The target is a Uma2 family endonuclease from Streptomycetaceae: MTAEPVMEPAKAMDPVDLLIAFEEASDEPIRPQYIEGMVIVPPQPDDEHNDLGAELYFQLRSAGFRLAGFGNGYRYGPKGEETRALLIPDFYVRHRRPSDVDEAYRKAHKGWYPVDMLALAGEVTSSNHEVDSGPKYRAHAAAGVPVHVLIHRKGDKAYAFSDPVSHEGDPRYKTTSEVKLGNPLPLPSPYPALDTSAPLRG

The starting binder is a 118-residue nanobody: QVQLQESGGGLVQPGGSLRLSCAASGFPDSDGLLSWVRQAPGEGREWVSSIVGKTGRTYYADSVKGRFTIARDNVKNTLYLLMDSLKSDDTAVYYCARLDLKTLTLSWGQGTQVTVSS

Predicted structure:
């Protein structure tokens, strides 16, 4: 999957409309994403990718996080300002169910929810893992998403990032936990450690 | 290989009209997002308008809505920008661009100068 910059940023087409144009032009149903000037059309995920995402979502639900979910797209960027990213995390935990204000935001942004709903954003790498480990990490940190989980299949690692900071335009997480896949991944309170071994058996 | 060539620029008075053309060749598939982008002297590029080749749906920057019309002639394989009610701040080099959905590659023409002056 190759990602290309579409427009340089001076006065670009709104990425929300750009992604709609991609969907309309495609012969296949697609769910494109946008990050750092690039349109991403994710490859069709393989069985392992889907099993990992579903398993981790299930563990969060089983631990009592009823606001764990998947499938929603989120708009990254300050309210009333330009769109910085449009992402669909593989799994997540929300702070809240959508309020009337959140639904009005979604309508105004043609299907994208505000990123401030996210308490945890989870990504499982695909064949284009560089997008998952670089640009998406920066986007989650810049948006202040409190916890970011990355399952890096090629690197055989799982990461939990927390304590986001965006000092001087350098978005990052101050706290990192890293384990080899197959080991429990500690998360900050109140989340349980995630069992990264179960999907690998399948 | 996609090749794009703009034409139709020129000098026009405020309130005047122009039609820009972009002749296209080398489309390995006909589906894409076709755009006009302009660059005024000393400024960055500004997106102006786009049309979805497959569906014909159009998009416009707020600065040109109601004054500009993007259109495509599928028989001639030509993209147009019909510019009405031109203002001095429309002065720019206008580029046509095509985003290829399979390769995610952005192709640019060489540009055509539009000057709106008394």
């Amino acid at each position: 999957m190759t990602a290309e910059p579409v427009m340089e940023p001076a006065k670009a087409m709104d990425p929300v409309d750009l992604l709609i144009a991609f969907e309309e032009a495609s012969d296949e149903p697609i769910r494109p994403q946008y990050i750092e000037g690039m349109v991403i059309v994710p490859p069709q995920p393989d069985d392992e990718h889907n099993d990992l995402g579903a398993e981790l979502y299930f563990q969060l639900r089983s631990a009592g996080f009823r606001l764990a979910g998947f499938g929603n797209g989120y708009r990254y960027g300050p309210k009333g300002e330009e769109t910085r990213a449009l992402l669909i995390p593989d799994f997540y935990v929300r702070h809240r169910r959508p309020s009337d204000v959140d639904e009005a935001y979604r309508k105004a942004h043609k299907g994208w929810y505000p990123v401030d709903m996210l308490a945890l954003a989870g990504e499982v790498t695909s064949s284009n893992h560089e997008v998952d480990s670089g640009p998406k990490y920066r986007a989650h940190a810049a948006a202040g998403v409190p916890v970011h989980v990355l399952i890096h299949r090629k690197g055989d690692k799982a990461y939990a990032f927390s304590d986001p900071v965006s000092h001087e335009g350098d978005p990052r997480y101050k706290t990192t936990s890293e384990v080899k896949l197959g080991n429990p991944l500690p998360l900050p309170s109140p989340y349980p450690a995630l069992d990264t071994s179960a999907p690998l058996r399948g | 290989q996609v090749q794009l060539q703009e034409s139709g620029g020129g000098l026009v008075q405020p309130g005047g009209s122009l039609r820009l053309s972009c002749a296209a060749s080398g489309f390995p598939d006909s589906d894409g997002l076709l755009s006009w982008v302009r660059q005024a002297p000393g400024e960055g590029r500004e997106w102006v308008s786009s049309i979805v080749g497959k569906t014909g749906r159009t998009y416009y920057a707020d600065s040109v809505k109601g004054r500009f019309t993007i259109a495509r002639d599928n028989v001639k394989n030509t993209l147009y920008l019909l510019m009405d009610s031109l203002k001095s701040d429309d002065t720019a080099v206008y580029y046509c661009a095509r985003l290829d959905l399979k390769t995610l590659t952005l192709s640019w023409g060489q540009g055509t100068q539009v000057t709106v002056s008394s």

The site covers the target's N-terminal loop (M1 to M13), a helical stretch (D17 to A25), the acidic loop after it (S26 to E28), and V39 and V41. Numbering is sequential along each chain, with no antibody scheme. All structures and binding changes are computed predictions, not laboratory measurements. Each round modifies the baseline, the best design so far.

## Round 1

V52A: keep or toss, binding-wise?

Toss; predicted binding worsens sharply. In CDR2, V52 rests against the target's A21 and A25. Alanine is probably too short to cover them, and the variant cannot be placed reliably.

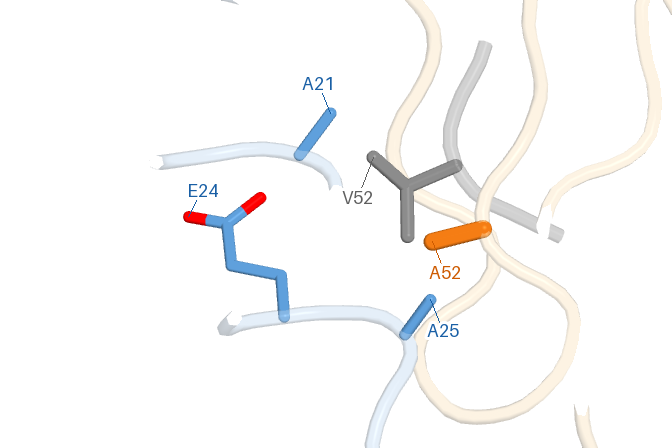
V52A, with the old side chain gray, the new orange, and target A21, E24 and A25 blue. In every panel, a dashed line is a polar contact in that particular model; the text goes by what most predictions agree on, which may be fewer bonds.

## Round 2

Does the S35F/V52I/L104F variant enhance binding to the target?

No, it reduces predicted binding. S35 in CDR1 grazes target M7, V52 meets the target helix, and L104 in CDR3 lies against target A3 and F22. Larger side chains may crowd these spots, but the pose is uncertain and no replacement can be blamed alone.

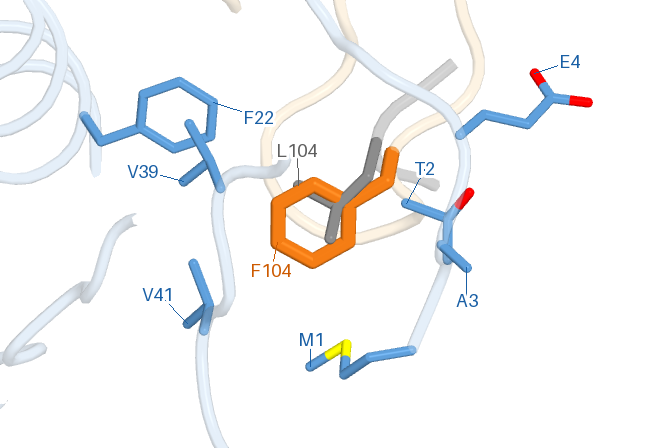
L104F near target A3, F22 and V41.

## Round 3

Does T105V leave binding better or worse than the baseline?

Neither; predicted binding looks about equal. Neither side chain at this CDR3 position steadily touches the target. Binder R57 comes near the like-charged target K110, at no evident cost. The baseline stays.

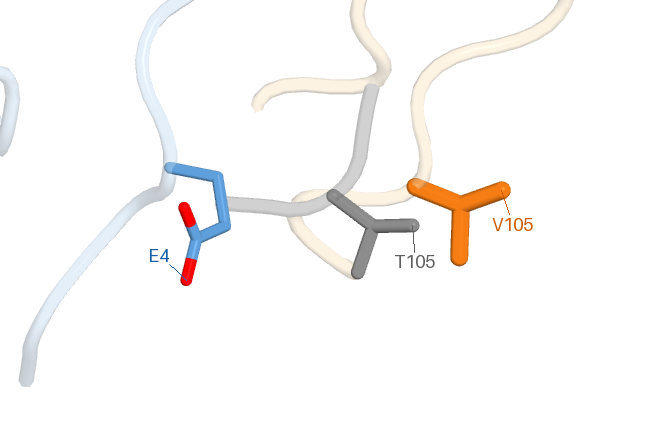
T105V near target E4.

## Round 4

Would L33K make this a better or a worse binder?

A much worse one, by prediction. L33 in CDR1 brushes the target's nonpolar M13, L18 and A21. Burying a charge there is probably costly, and no dependable pose emerges.

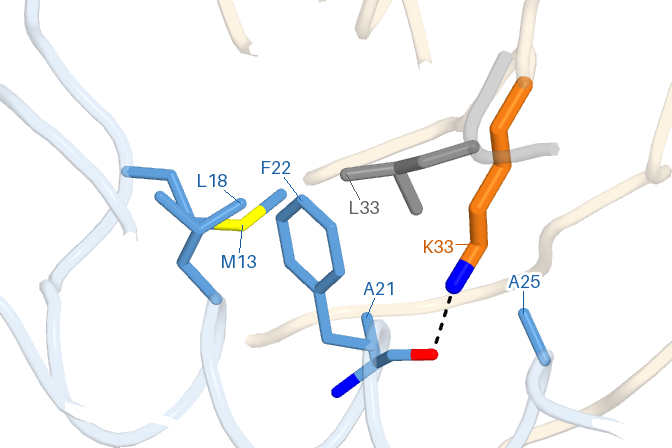
L33K near target M13, L18 and A21.

## Round 5

True or false: Y59G would boost affinity for the target.

False; predicted affinity falls steeply. Y59 in CDR2 lies against target M13 and D17. Glycine removes the whole aromatic side chain, which may explain why the binder no longer docks convincingly.

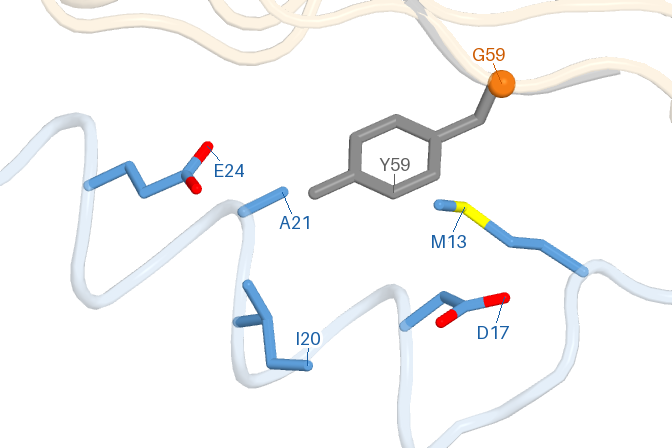
Y59G laid onto the baseline pose, near target M13 and D17.

## Round 6

What would you expect S50P to do to binding strength?

Probably weaken it greatly. S50 in CDR2 only skims target M13, so lost contact explains little. Proline may instead distort the backbone, though the pose is too uncertain to tell.

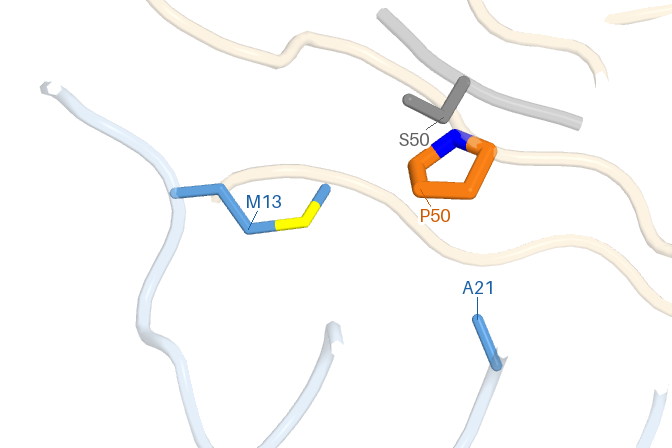
S50P near target M13 and A21.

## Round 7

L33D: keep or toss?

Toss; predicted binding is far worse, with no trustworthy pose. Both charges now fare badly in place of leucine, suggesting that target M13, L18 and A21 need a nonpolar neighbor.

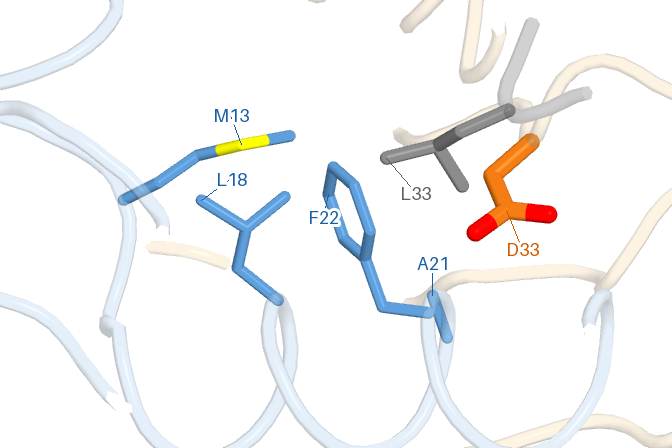
L33D near target M13, L18 and A21.

## Round 8

Does D31R/L99I enhance binding?

Yes, predicted binding improves, and this becomes the baseline. D31 in CDR1 sits near the target's similarly negative D27; arginine removes that pairing without forming a steady contact. In CDR3, I99 meets target V6 and F22 just as leucine does. Relief of repulsion is plausible, but neither replacement is tested alone.

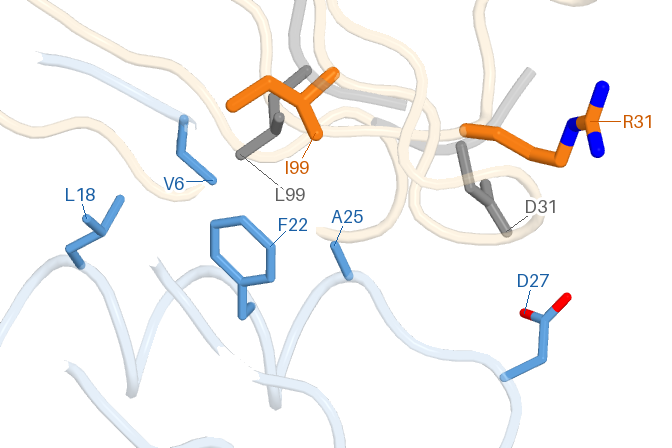
D31R/L99I near target V6, F22 and D27.

## Round 9

Is binding better or worse with V52Y?

Far worse, as modelled. The baseline's V52 fits against target A21, E24 and A25, whereas the variant finds no convincing placement. Alanine seems too small here and tyrosine too large.

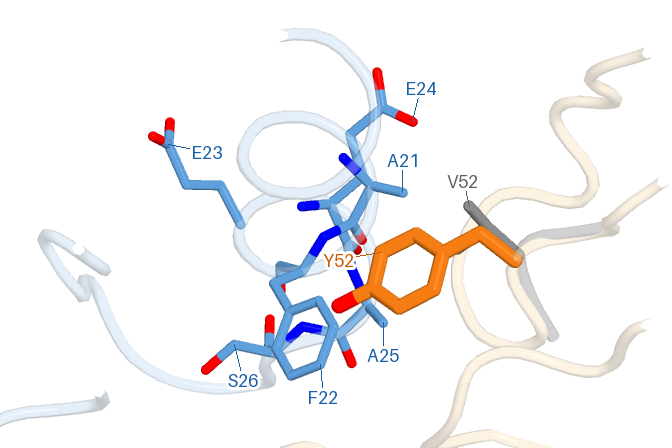
V52Y laid onto the baseline pose, near target A21, E24 and A25.

## Round 10

Does V52Y/K54N/R57D make a better or a worse binder?

A far worse one is predicted, with no reliable pose. In CDR2, K54 and R57 form salt bridges with target D27 and E24, respectively. Asparagine removes one charge and aspartate reverses the other. However, V52Y is very damaging alone, so their added cost is unknown.

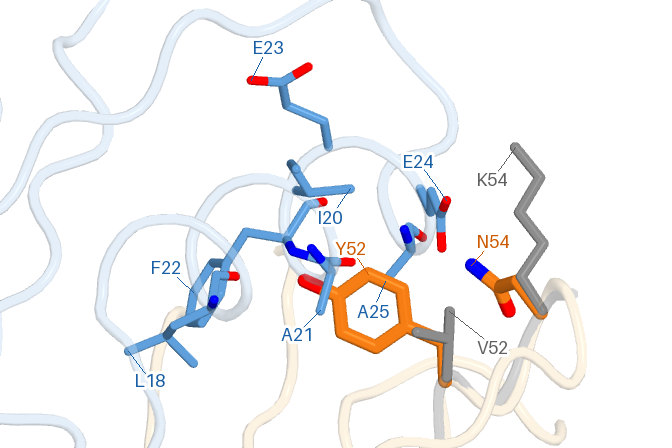
V52Y/K54N laid onto the baseline pose, near target A21, E24 and A25.

## Round 11

True or false: L106T would raise affinity.

True; predicted affinity rises, and T106 joins the baseline. L106 in CDR3 lightly touches target P5 and V6, while threonine grazes only V6. A smaller, polar residue may suit this loosely packed spot, but the contacts do not explain the gain.

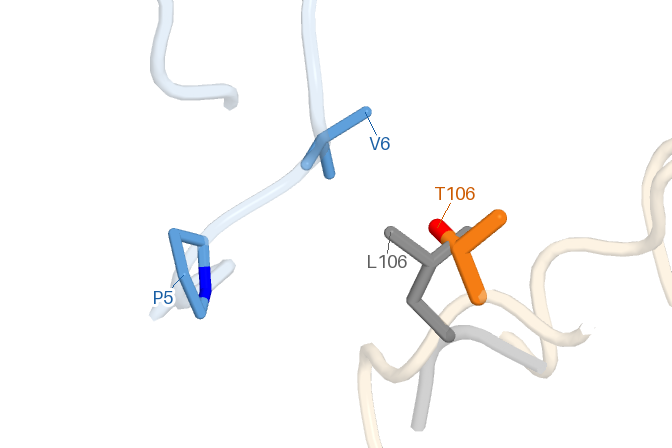
L106T near target P5 and V6.

## Round 12

What, if anything, should L101I do to binding?

It is expected to strengthen it, and is carried forward. This CDR3 residue still meets target F22 and A25 and now also reaches S26. Isoleucine branches closer to the backbone, which may fit the helix end better.

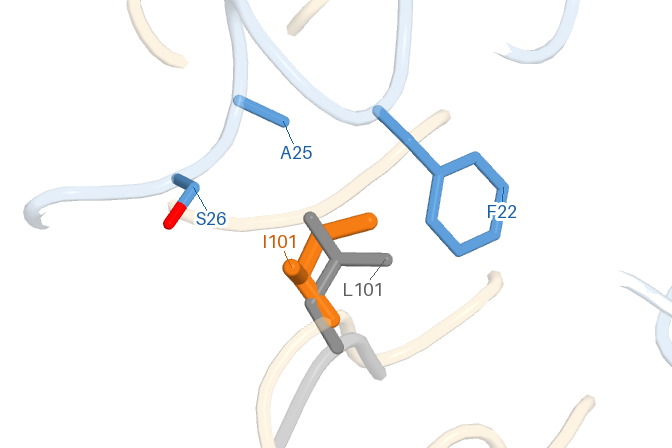
L101I near target F22, A25 and S26.

## Round 13

V52N/L104V: keep or toss?

Toss; computed binding worsens greatly. The polar N52 retains target E24 and A25 but loses A21. V104 keeps target F22 and V41 while trading E4 for V39, and binder Y59 loses its packing against target D17. Poorer coverage of the helix is a plausible cause, though the two effects cannot be separated.

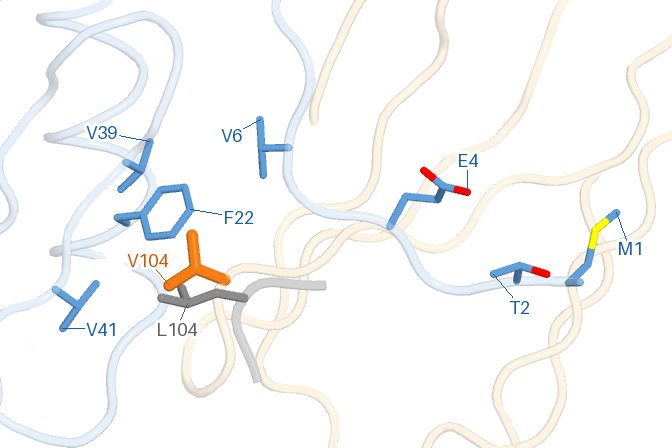
L104V near target F22, V39 and V41.

## Round 14

Does S35A/Y59R/T103S enhance binding?

No, it greatly reduces predicted binding. Y59 spans target M13, D17 and A21; arginine keeps only D17 of these, adding a salt bridge to target E24. Binder position 35 has no steady contact either way, and 103 in CDR3 shifts a glancing touch from target E4 to M1. Lost aromatic packing is the likeliest cause, but is not isolated.

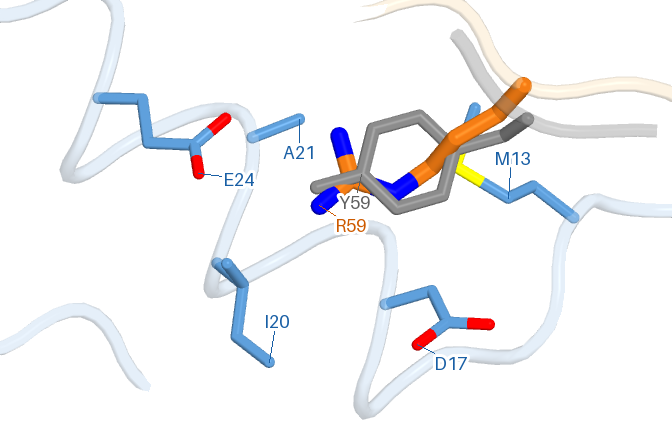
Y59R near target M13, D17 and E24.

## Round 15

Does R31L leave binding better or worse?

Neither; predicted binding is about equal, and R31 stays. In the current baseline it forms a salt bridge with target D27, while leucine makes no lasting contact. That bridge apparently adds little.

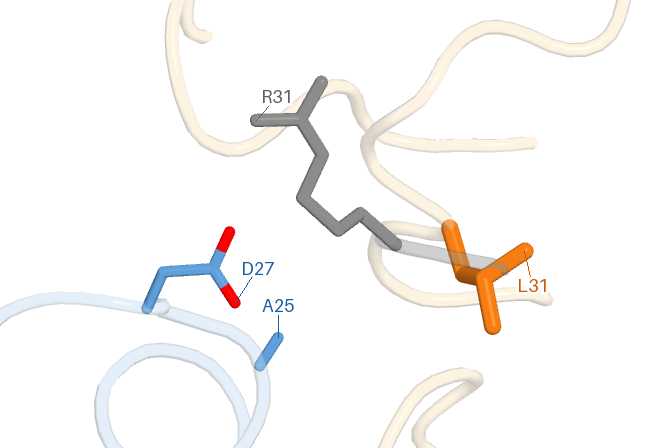
R31L near target A25 and D27.

## Round 16

Would G32S give a better or a worse binder?

Neither; it is predicted to stay comparable, so the baseline stands. Glycine and serine at this CDR1 position both just graze target A25, and the added hydroxyl finds no evident partner.

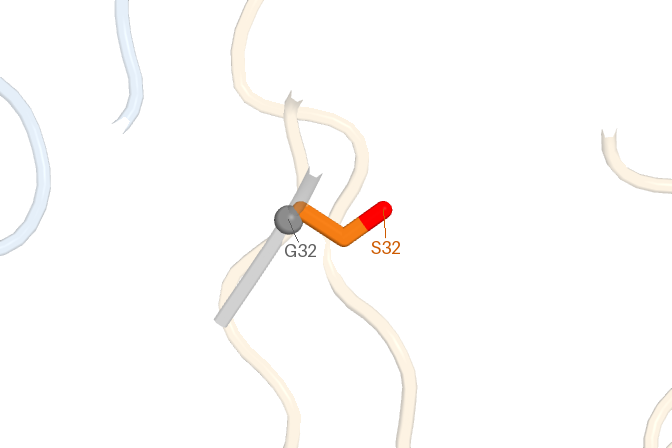
G32S, with no target residue close enough to draw.

## Round 17

True or false: Y59Q would boost affinity.

False; predicted affinity drops sharply. Glutamine retains target M13 and D17 but loses A21. A new hydrogen bond from binder T55 to target E24, and contact between binder L104 and target A3, do not compensate. A flexible polar chain seems a poor substitute for the broad ring.

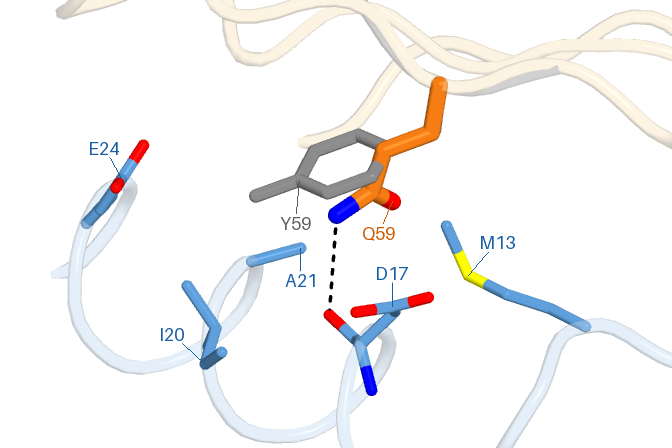
Y59Q near target M13, D17 and A21.

## Round 18

What would you expect R31N/G32I/I101V to do to binding?

Strengthen it, according to the prediction, and all three are kept. N31 exchanges the salt bridge for packing against target D27 and hydrogen bonds to its side chain and backbone, plus a backbone hydrogen bond with target A25. I32 still only brushes target A25, and V101 retains target F22, A25 and S26. Binder L33 gains target F22, while binder K54 loses its bridge to D27. The hydrogen bonds may drive the gain, but no replacement is isolated.

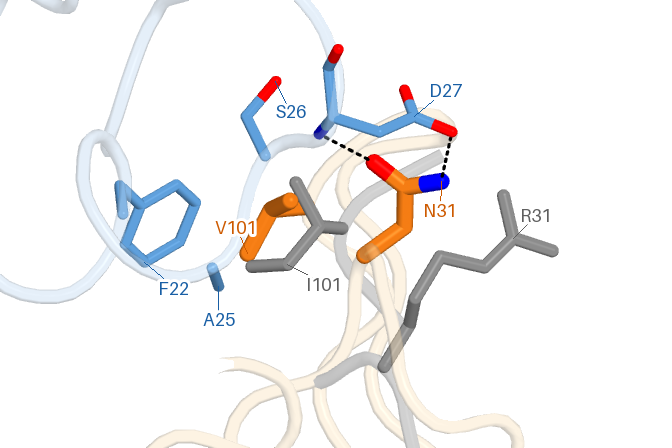
R31N/I101V near target F22, A25, S26 and D27.

## The resulting design

The best design carries D31N/G32I/L99I/L101V/L106T and is predicted to bind far better than the start: QVQLQESGGGLVQPGGSLRLSCAASGFPDSNILLSWVRQAPGEGREWVSSIVGKTGRTYYADSVKGRFTIARDNVKNTLYLLMDSLKSDDTAVYYCARIDVKTLTTSWGQGTQVTVSS

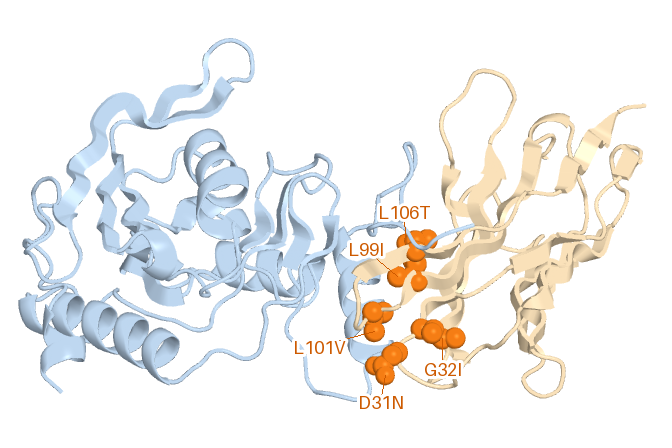
The final complex, with the target pale blue, the binder pale orange and side chains that differ from the start as orange spheres.

## What this target wants

The predictions favor close nonpolar coverage of the target helix by the binder's compact V52, aromatic Y59 and hydrophobic L33. In CDR3, aliphatic I99, V101 and L104 gather around target F22.

Polar contacts surround this core in the favored design. Binder N31 hydrogen bonds to target D27, while binder R57 and K102 pair with target E24 and E28. Along the target's N-terminal loop, framework R45 and W47 make backbone hydrogen bonds with K11, and the binder's small T106 makes one with E4.

The predictions argue against charge at binder position 33, proline at 50, a much smaller or larger residue at 52, and losing the ring at 59. An acid at 31 may also be unfavorable. An added salt bridge or hydrogen bond does not appear to repay lost packing on the helix.